The target is V-type proton ATPase subunit E 1, or possibly one domain of it, and the binder is a small designed protein of 89 residues.

Target sequence: MALSDADVQKQIKHMMAFIEQEANEKAEEIDAKAEEEFNIEKGRLVQTQRLKIMEYYEKKEKQIEQQKKIQMSNLMNQARLKVLRARDDLITDLLNEAKQRLSKVVKDTTRYQVLLDGLVLQGLYQLLEPRMIVRCRKQDFPLVKAAVQKAIPMYKIATKNDVDVQIDQESYLPEDIAGGVEIYNGDRKIKVSNTLESRLDLIAQQMMPEVRGALFGANANRKFLD

Starting binder sequence: DDAMSIFSKVFKMFSPYFQNGDDPLFMLFLDISIIFLEVVLEKFKKLLKDDGDGDGDSRREIREVIFALTIIRRWFRRIRRIIRRRRRR

A model of the two together, with the target as the first chain:
């Protein structure tokens, strides 16, 4: 059981090599674990940041989409208002063109005299005042004077009342109207408008729901919203 | 239906005048109504011509209104012609 000094040194050298190898293998194992743990933690941090970035952009996308819905609603409301204004402008243009054509009604002086006779008399019956004032165009004065002279006896017979009818020579109706008369009571507080333009307006007002329905209808919004 | 609604409205407007067909105000009503219908028909016919690529239902509705208003205008013109012939006699 006695080992030589050479045998002891040889065994010590083998033991030192074994220990160094085991130490190197342990160091490599520790380095591999540290790298693995680093990579796992790095992956978790990157994934967490990706999720935060995705959540941020998802919120921004929802905000932009909601803003687009609001802007679209506002644009549709503005377009609807423009359509409603265009409809009103069309009706106004229609009535103005009809008013310009009213001169055709008064072309024949004989027929216009008969018309004025009726307009004056109807105005007198509508007011039923003891004193009335008739306004007309300056150019119509002779015809209206004749109409009033005819109307007074007819009014007296129909109502059994006397009437004082005068024609206003200080304030004529505008010469650019198509014709007709305006009739006032003595105090000028009550007016009957029997101009051709006022009669057109009455007819248009009664027919306007049908004209609007025909022009715009329940489906007119689909036509204008193209 | 739109044509029948228009006829019903026009009939109600005429009703006070049917008892006195020689009334000068009835002749005024006819003359002004004919002018109004002429302007309305011109606008509808222009709309139909310009809307050649339009919705088929919209074009049909416009045609139905043009038809109804044309009939009403012809009726008013005929009544006016009859009354004018009576006055010449």
């Amino acid at each position: 059981m006695a080992l030589s000094d050479a045998d002891v040194q040889k065994q010590i050298k083998h033991m030192m090599a074994f220990i160094e190898q085991e130490a190197n293998e342990k160091a490599e194992e520790i380095d591999a674990k540290a790298e693995e743990e680093f990579n796992i933690e790095k992956g978790r941090l990157v994934q967490t940041q990706r999720l935060k970035i995705m959540e941020y952009y998802e919120k921004k996308e929802k905000q932009i989409e909601q803003q687009k819905k609001i802007q679209m609603s506002n644009l549709m409301n503005q377009a609807r208002l423009k359509v409603l204004r265009a409809r009103d402008d069309l009706i106004t243009d229609l009535l103005n063109e009809a008013k310009q054509r009213l001169s055709k009604v008064v072309k024949d002086t004989t027929r216009y005299q008969v018309l004025l006779d009726g307009l004056v008399l109807q105005g007198l019956y509508q007011l039923l005042e003891p004193r009335m004032i008739v306004r007309c165009r300056k150019q119509d004065f002779p015809l209206v004077k004749a109409a009033v002279q005819k109307a007074i006896p007819m009014y007296k017979i129909a109502t059994k009342n006397d009437v004082d009818v005068q024609i206003d020579q200080e304030s004529y109706l505008p010469e650019d109207i198509a014709g007709g008369v305006e009739i006032y009571n003595g105090d000028r507080k009550i007016k009957v408008s029997n101009t051709l333009e006022s009669r057109l307006d009455l007819i248009a007002q009664q027919m306007m729901p049908e004209v609007r329905g025909a022009l715009f209808g329940a489906n007119a919004n689909r036509k204008f919203l193209d | 239906d739109d044509a029948m609604s228009i006829f019903s409205k026009v009939f109600k407007m005429f009703s006070p005048y049917f008892q006195n067909g020689d009334d000068p105000l009835f002749m005024l009503f006819l003359d002004i109504s004919i002018i109004f219908l002429e302007v309305v028909l011109e606008k509808f016919k222009k709309l139909l011509k310009d809307d050649g690529d339009g919705d088929g239902d919209s074009r049909r509705e416009i045609r139905e209104v043009i038809f109804a208003l044309t009939i009403i205008r012809r009726w008013f013109r005929r009544i006016r012609r009859i009354i004018r012939r009576r006055r010449r006699r």

Every structure and every binding effect described here is the output of computation; none of it has been measured.

Take the starting design as the current lead. On the binder's second helix, Leu25 packs against the target's Leu119 and Gln122, while Leu47, further along, has no steady target contact. Does Leu25→Phe/Leu47→Val reduce binding to the target?

Yes, the prediction is a large reduction, and the lead stays as it is. The model no longer settles on a placement for this design, so there are no new contacts to read. Phe25 may be too bulky for its place beside Leu119, but the two replacements come together and neither can be blamed alone.

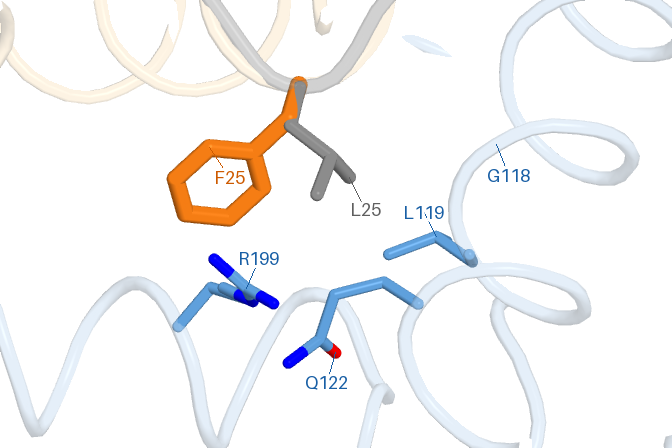
Leu25→Phe laid onto the earlier design's pose, with the old side chain in gray, the new one in orange and the target's Gly118, Leu119, Gln122 and Arg199 in blue. Only one of the repeated predictions is pictured each time, with dashes for its possible hydrogen bonds; some don't hold up in repeat predictions, and the text doesn't count them.

Met13, on the binder's first helix, packs against the target's Ile203, Gln206 and Met207. Ile32, midway along the second helix, sits among Leu102, Arg199, Leu200 and Ile203. Is it correct to say that the Met13→Ser/Ile32→Thr variant outperforms the current lead in binding the target?

Incorrect; it is predicted to underperform, and the lead is unchanged. Ser13 gains a hydrogen bond to Gln206 but loses Ile203 and Met207, and Thr32 keeps only Leu200 and Ile203. The likely reason is that both new side chains are smaller and more polar than this largely greasy surface suits, though the pair doesn't show which matters more.

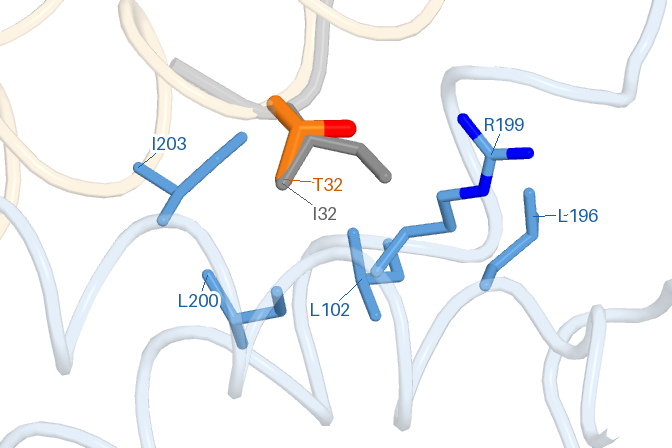
Ile32→Thr beside the target's Leu102, Leu196, Arg199, Leu200 and Ile203.

Ile32 comes up again, this time with Phe29, which lies one turn earlier on the same helix and packs against the target's Ile203. Is Phe29→Tyr/Ile32→Trp an upgrade?

No, it is a large predicted downgrade, and the lead stands. The binder loses its well-defined placement, so no contacts can be compared. Trp is much larger than Ile, and a side chain already surrounded by target residues probably leaves it little room. Tyr29 also brings a polar hydroxyl, and its share of the loss is unknown.

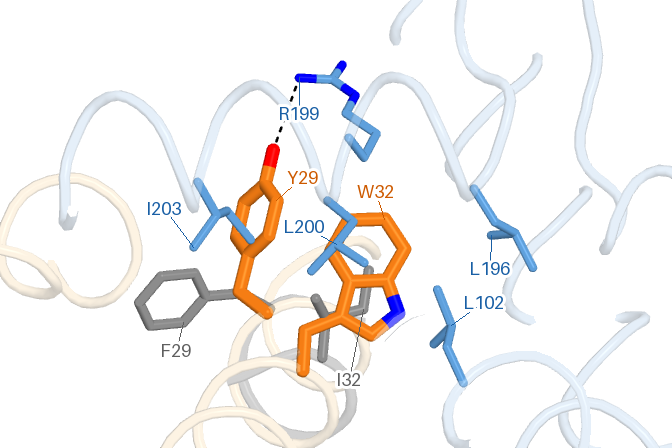
Phe29→Tyr and Ile32→Trp, with the target's Leu102, Leu196, Arg199, Leu200 and Ile203.

Further along the second helix, Val39 packs against the target's Leu94, Glu97, Ala98 and Arg101. The replacement here adds a single carbon. Does Val39→Ile reduce binding to the target?

Yes, and by a large margin in the model; the lead is kept. Once more no dependable placement emerges. Because this replacement is made alone, the loss belongs to it. The extra bulk may not fit where Val39 already touches four residues, although so severe a result from so small a change deserves some caution.

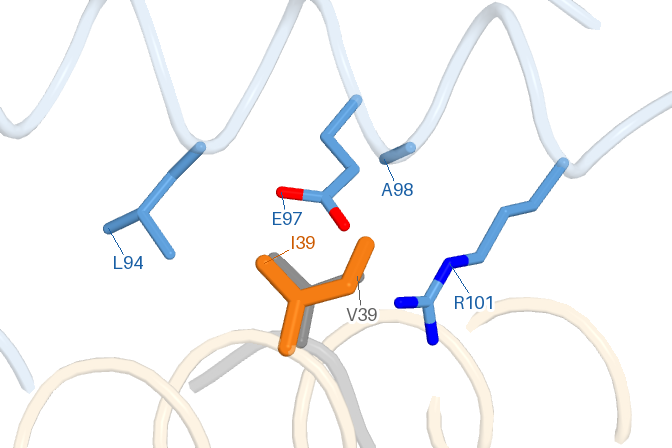
Val39→Ile beside the target's Leu94, Glu97, Ala98 and Arg101.

Asp51 lies in a loop of the binder and has no steady contact with the target. Glu carries the same charge on a slightly longer side chain. Is it correct to say that the Asp51→Glu variant outperforms the current lead in binding the target?

Incorrect; predicted performance is on par, and the lead does not change. Glu51 also finds no steady partner on the target, and the one gain is elsewhere, where the binder's Lys43 now packs against Leu90. Keeping the charge at a position away from the interface plausibly leaves little to gain or lose.

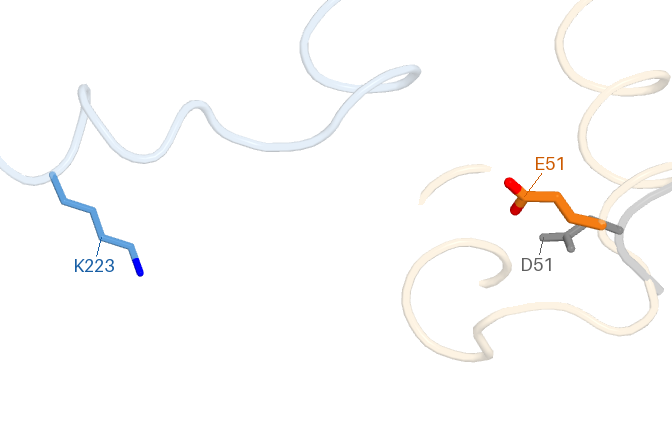
Asp51→Glu in the binder's loop, with the target's Lys223.

Leu25→Phe returns with a different partner. Leu25 still touches the target's Leu119 and Gln122, and Phe36, on the same helix, packs against Leu94, Leu200, Ala204, Met207 and Val211. Is Leu25→Phe/Phe36→Met an upgrade?

No, the model makes it a large downgrade, and the lead remains. The placement is lost again. Met is greasy but lacks the aromatic ring of Phe36, which may matter at such a well-surrounded position. Leu25→Phe has now appeared in two failed pairs, which is suggestive, yet it has not been tried alone.

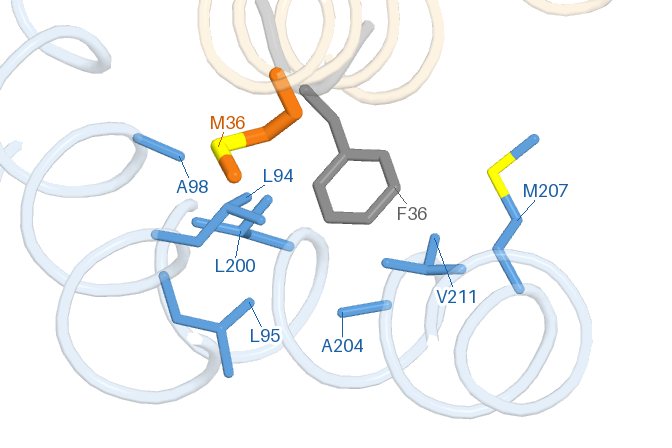
Phe36→Met laid onto the earlier design's pose, with the target's Leu94, Leu95, Ala98, Leu200, Ala204, Met207 and Val211.

Arg73 is on the binder's third helix and makes no steady contact with the target. Does Arg73→Leu reduce binding to the target?

No, it is predicted to increase it, and this design becomes the current lead. Leu73 touches nothing on the target either. Contacts shift elsewhere: Asp2 now packs against Ala214, and Lys9 and Val10 against Met207, while Val65 lets go of Ala214. These shifts don't clearly explain the gain, and any effect of Leu73 would have to be indirect.

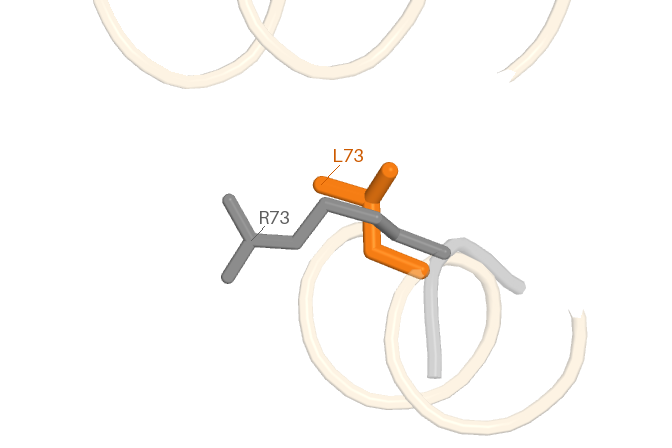
Arg73→Leu on the binder's third helix, where no target residue is close enough to be drawn.

Two more positions on the third helix change together. Glu61 has no steady target contact. Arg84 packs against the target's Arg111, which carries the same positive charge. Is it correct to say that the Glu61→Arg/Arg84→Trp variant outperforms the current lead in binding the target?

Correct; the prediction puts it ahead, and it takes over as lead. The side chain of Arg61 forms a hydrogen bond to the backbone of Ala214, and Trp84 packs against Arg111, Val114 and Leu115. Swapping a like-charged neighbor of Arg111 for a large, uncharged aromatic plausibly helps, but the gain belongs to the pair.

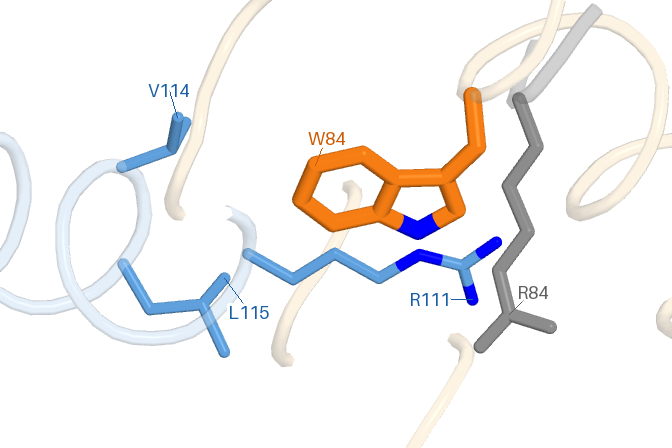
Arg84→Trp beside the target's Arg111, Val114 and Leu115.

Met13 still packs against the target's Ile203, Gln206 and Met207. Met27, near the start of the second helix, only grazes Val114 and Leu115. Is Met13→Lys/Met27→Leu an upgrade?

No, a predicted downgrade, so the lead is retained. Lys13 makes only a slight contact with Gln206, and Leu27 a slight one with Arg111. The neighboring Lys9 also loses its hold on Gln206. A likely cause is the positive charge placed where a greasy side chain had met Ile203 and Met207, but this pair alone cannot clear Leu27.

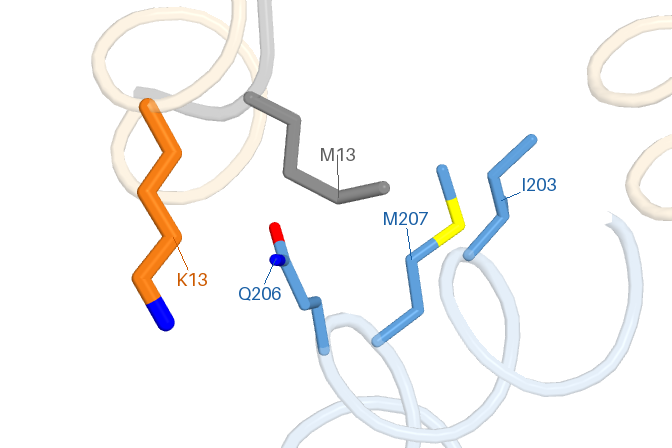
Met13→Lys beside the target's Ile203, Gln206 and Met207.

Met27, with its light touch on the target's Val114 and Leu115, is now replaced alongside Arg87, a third-helix residue that packs against Val114. Does Met27→Leu/Arg87→Ile reduce binding to the target?

No, the model has it increasing binding, and this design becomes the current lead. Leu27 now packs properly against Arg111 and Leu115, Ile87 keeps Val114, and Trp84 adds Thr110. Two greasy side chains probably suit Val114 and Leu115, though the credit is shared. The result also makes Leu27 a less likely culprit in the previous pair.

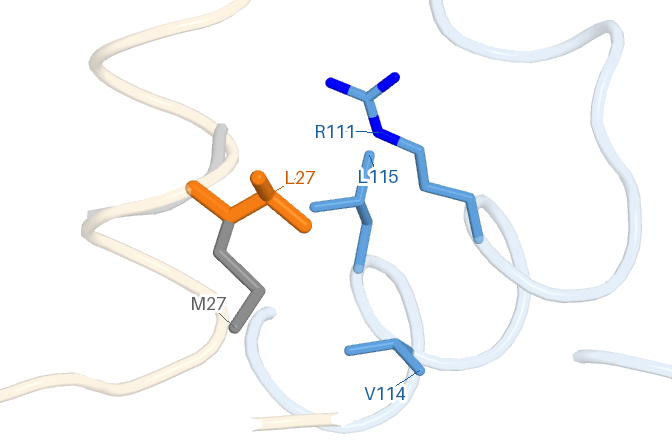
Met27→Leu beside the target's Arg111, Val114 and Leu115.

Lys9, on the first helix, uses its side chain to hydrogen-bond to the backbone of the target's Gln206, and packs against Gln206 and Glu210. Pro24, at the start of the second helix, packs against Val114. Is it correct to say that the Lys9→Arg/Pro24→Glu variant outperforms the current lead in binding the target?

Incorrect; it is predicted to fall far behind, and the lead holds its place. On paper the new contacts look attractive: Arg9 keeps the hydrogen bond and forms a salt bridge with Glu210, while Glu24 forms one with Arg111. But Asp2 loses Ala214, Leu27 loses Leu115 and Leu28 loses Leu196. Perhaps the added charge pairs don't repay that lost packing.

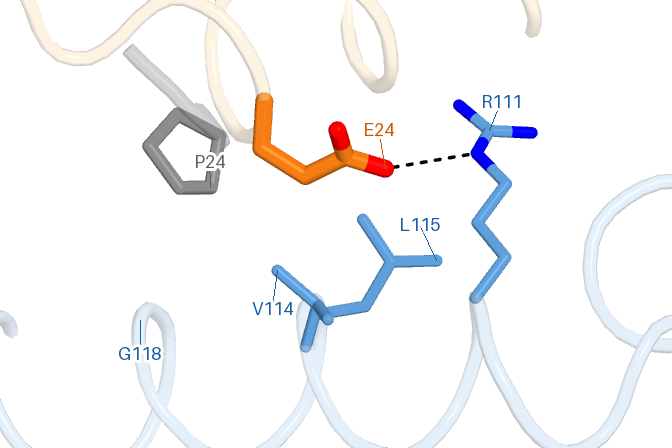
Pro24→Glu, from the pair with Lys9→Arg, beside the target's Arg111, Val114, Leu115 and Gly118.

The second half of that pair can be tested by itself, with Lys9 left in place and Pro24 again starting from its contact with the target's Val114. Is Pro24→Glu an upgrade?

No, a downgrade by prediction, though a less severe one than the pair; the lead stays. Glu24 again bridges to Arg111 and packs against Val114 and Leu115, while Asp2 loses Ala214, Leu27 loses Leu115 and Leu28 loses Arg199. Arg111 already has a salt bridge with the binder's Asp31, so a second acid may add little. Since the pair fares worse still, Lys9→Arg probably doesn't help either.

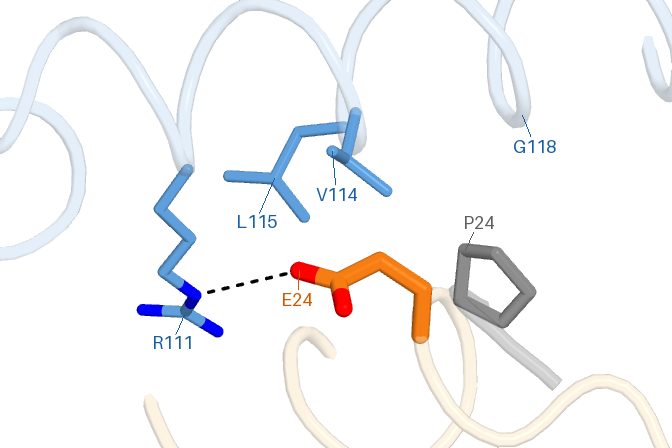
Pro24→Glu made alone, beside the target's Arg111, Val114, Leu115 and Gly118.

In the current lead, Leu25 packs against the target's Gly118, Leu119 and Gln122, and Phe29 against Ile203. Does Leu25→Phe/Phe29→Leu reduce binding to the target?

No, predicted binding holds, and with no clear gain the lead is unchanged. Phe25 packs against Leu119, Gln122 and Arg199, whereas Leu29 only brushes Arg199 and Ile203. One aromatic is traded for another nearby, so the greasy character of this stretch is kept, which may be why little changes. Phe25 is evidently not ruinous in every setting.

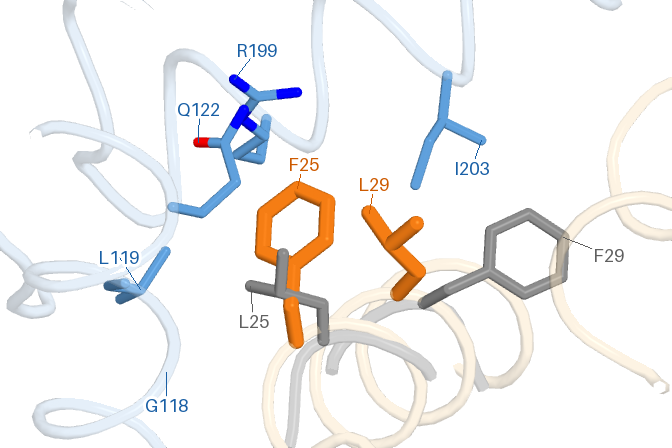
Leu25→Phe and Phe29→Leu, with the target's Gly118, Leu119, Gln122, Arg199 and Ile203.

Asp2, at the start of the first helix, packs against the target's Ala214, and the side chain of Arg61 hydrogen-bonds to the backbone of that same residue. Is it correct to say that the Asp2→Met/Arg61→Tyr variant outperforms the current lead in binding the target?

Incorrect; the model has it underperforming, and the lead is kept. Met2 and Tyr61 both pack against Ala214, but the hydrogen bond from position 61 is gone. Lys9 also loses Gln206 and Met13 loses Met207, while Ser5 gains Glu210. The missing hydrogen bond may be part of the cost, though the pair leaves the shares unsettled.

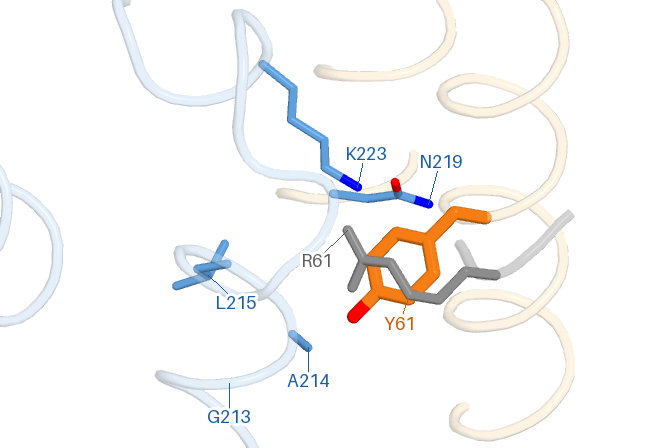
Arg61→Tyr beside the target's Gly213, Ala214, Leu215, Asn219 and Lys223.

Leu28, on the second helix, packs against the target's Leu115, Leu119, Leu196 and Arg199. Ala strips away most of that side chain. Is Leu28→Ala an upgrade?

No, more of a sidegrade in the predictions, and the lead remains. Ala28 only skims Leu115 and Leu119. Nearby, Pro24 picks up Asp117 and Leu27 picks up Val114, while Leu25 loses Leu119 and Leu27 loses Arg111. The neighbors' new contacts may partly make up for the missing bulk, but the contacts alone would have suggested a loss.

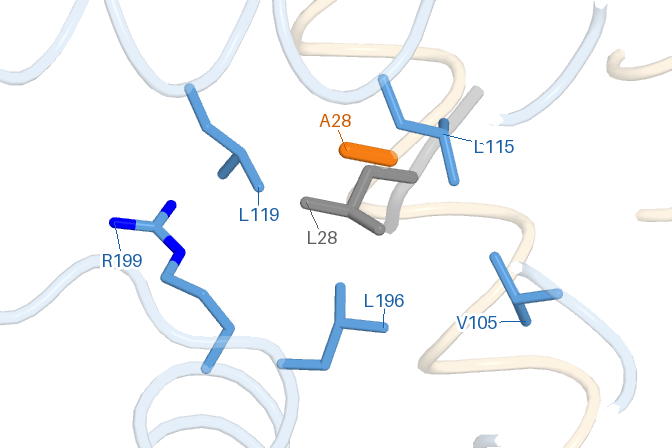
Leu28→Ala beside the target's Val105, Leu115, Leu119, Leu196 and Arg199.

Phe29, which packs against the target's Ile203, is now replaced by an acid, with nothing else altered. Does Phe29→Asp reduce binding to the target?

Yes, it is predicted to reduce it, and the lead is not replaced. Asp29 forms a salt bridge with Arg199 and still touches Ile203, yet Val10 loses Met207, Leu27 loses Leu115 and Leu28 loses Arg199. A charge beside Ile203 is probably a poor exchange for a greasy ring, even with a partner at hand.

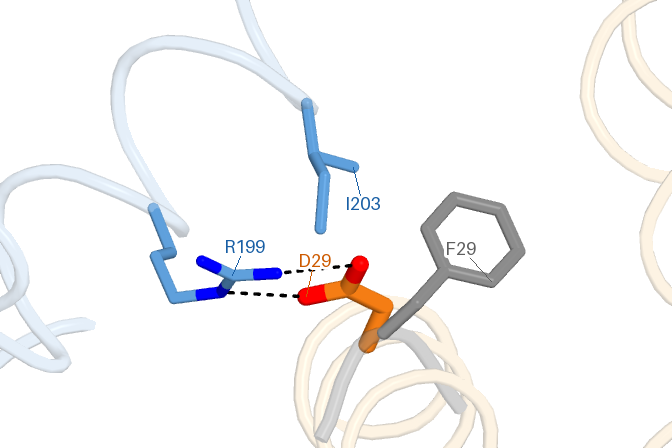
Phe29→Asp beside the target's Arg199 and Ile203.

Ile32 now packs against five target residues: Leu102, Leu196, Arg199, Leu200 and Ile203. This time it is cut back to Ala, alone. Is it correct to say that the Ile32→Ala variant outperforms the current lead in binding the target?

Incorrect; it is predicted to underperform by a wide margin, and the lead survives. The model finds no reliable placement for the binder. Ala stays greasy but is far smaller, so the probable cause is lost bulk at a crowded point of contact.

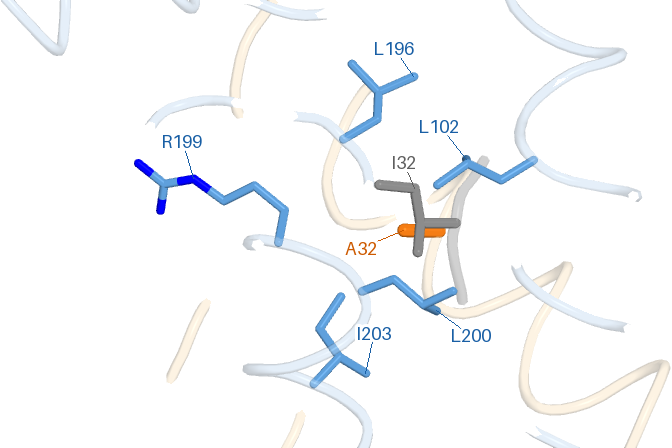
Ile32→Ala beside the target's Leu102, Leu196, Arg199, Leu200 and Ile203.

Ser5, on the first helix, lightly touches the target's Glu210. Ile35, on the second, packs against Ala98, Arg101 and Leu102. Is Ser5→Lys/Ile35→Val an upgrade?

No, more of a sidegrade by prediction, and the lead stays. Lys5 still only lightly touches Glu210. Val35 keeps Ala98 and Arg101 but gives up Leu102, and Leu28 loses Leu196. Val is only slightly smaller than Ile and just as greasy, which may explain why the change is tolerated.

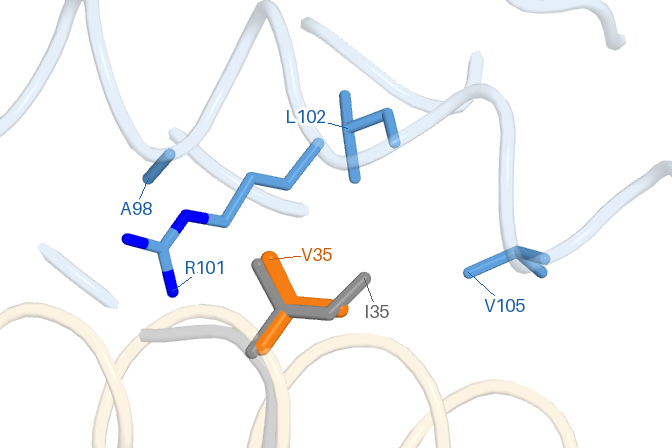
Ile35→Val beside the target's Ala98, Arg101, Leu102 and Val105.

The best design overall is therefore the one that combines Arg73→Leu, Glu61→Arg/Arg84→Trp and Met27→Leu/Arg87→Ile. It is predicted to bind far better than the starting design, with a confidently modelled interface.

Final binder sequence: DDAMSIFSKVFKMFSPYFQNGDDPLFLLFLDISIIFLEVVLEKFKKLLKDDGDGDGDSRRRIREVIFALTIILRWFRRIRRIIWRRIRR

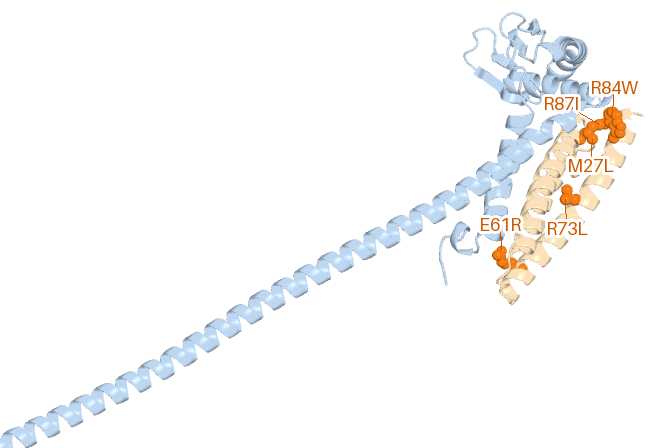
The whole final complex, with the target in pale blue, the binder in pale orange and the side chains that differ from the start as orange spheres.

What, then, does this target want from a binder? The predictions favor a greasy second helix laid along the target's helices. Its most demanding position is 32, where Ile fits: Ala alone fails badly, and Thr and Trp fail in pairs. Position 39 favors Val, since even Ile is heavily penalized. Phe36 is best left alone, though its only replacement came with another. Position 29 wants a greasy side chain: Asp costs binding, while Leu is tolerated alongside Phe25.

Other positions are more forgiving. Leu28 can shrink to Ala, and Ile35 to Val at least beside Lys5. Phe25 goes with two failures and one neutral result, so its effect depends on its partners or on the rest of the design.

On the first helix, Met13 suits Ile203 and Met207, and both polar replacements, Ser and Lys, belong to weaker pairs. Near the target's Arg111, Val114 and Leu115, the favored set is Pro24, Leu27, Trp84 and Ile87, with Asp31 supplying the salt bridge to Arg111. Arg61 offers a useful hydrogen bond to the backbone of Ala214, though its worth has not been isolated.

The thing to avoid is trading greasy contact for charge. Glu24 and Asp29 each gain a salt bridge and are still predicted to bind less well. Contacts are not the whole story, however: Leu73 improves the prediction without touching the target at all.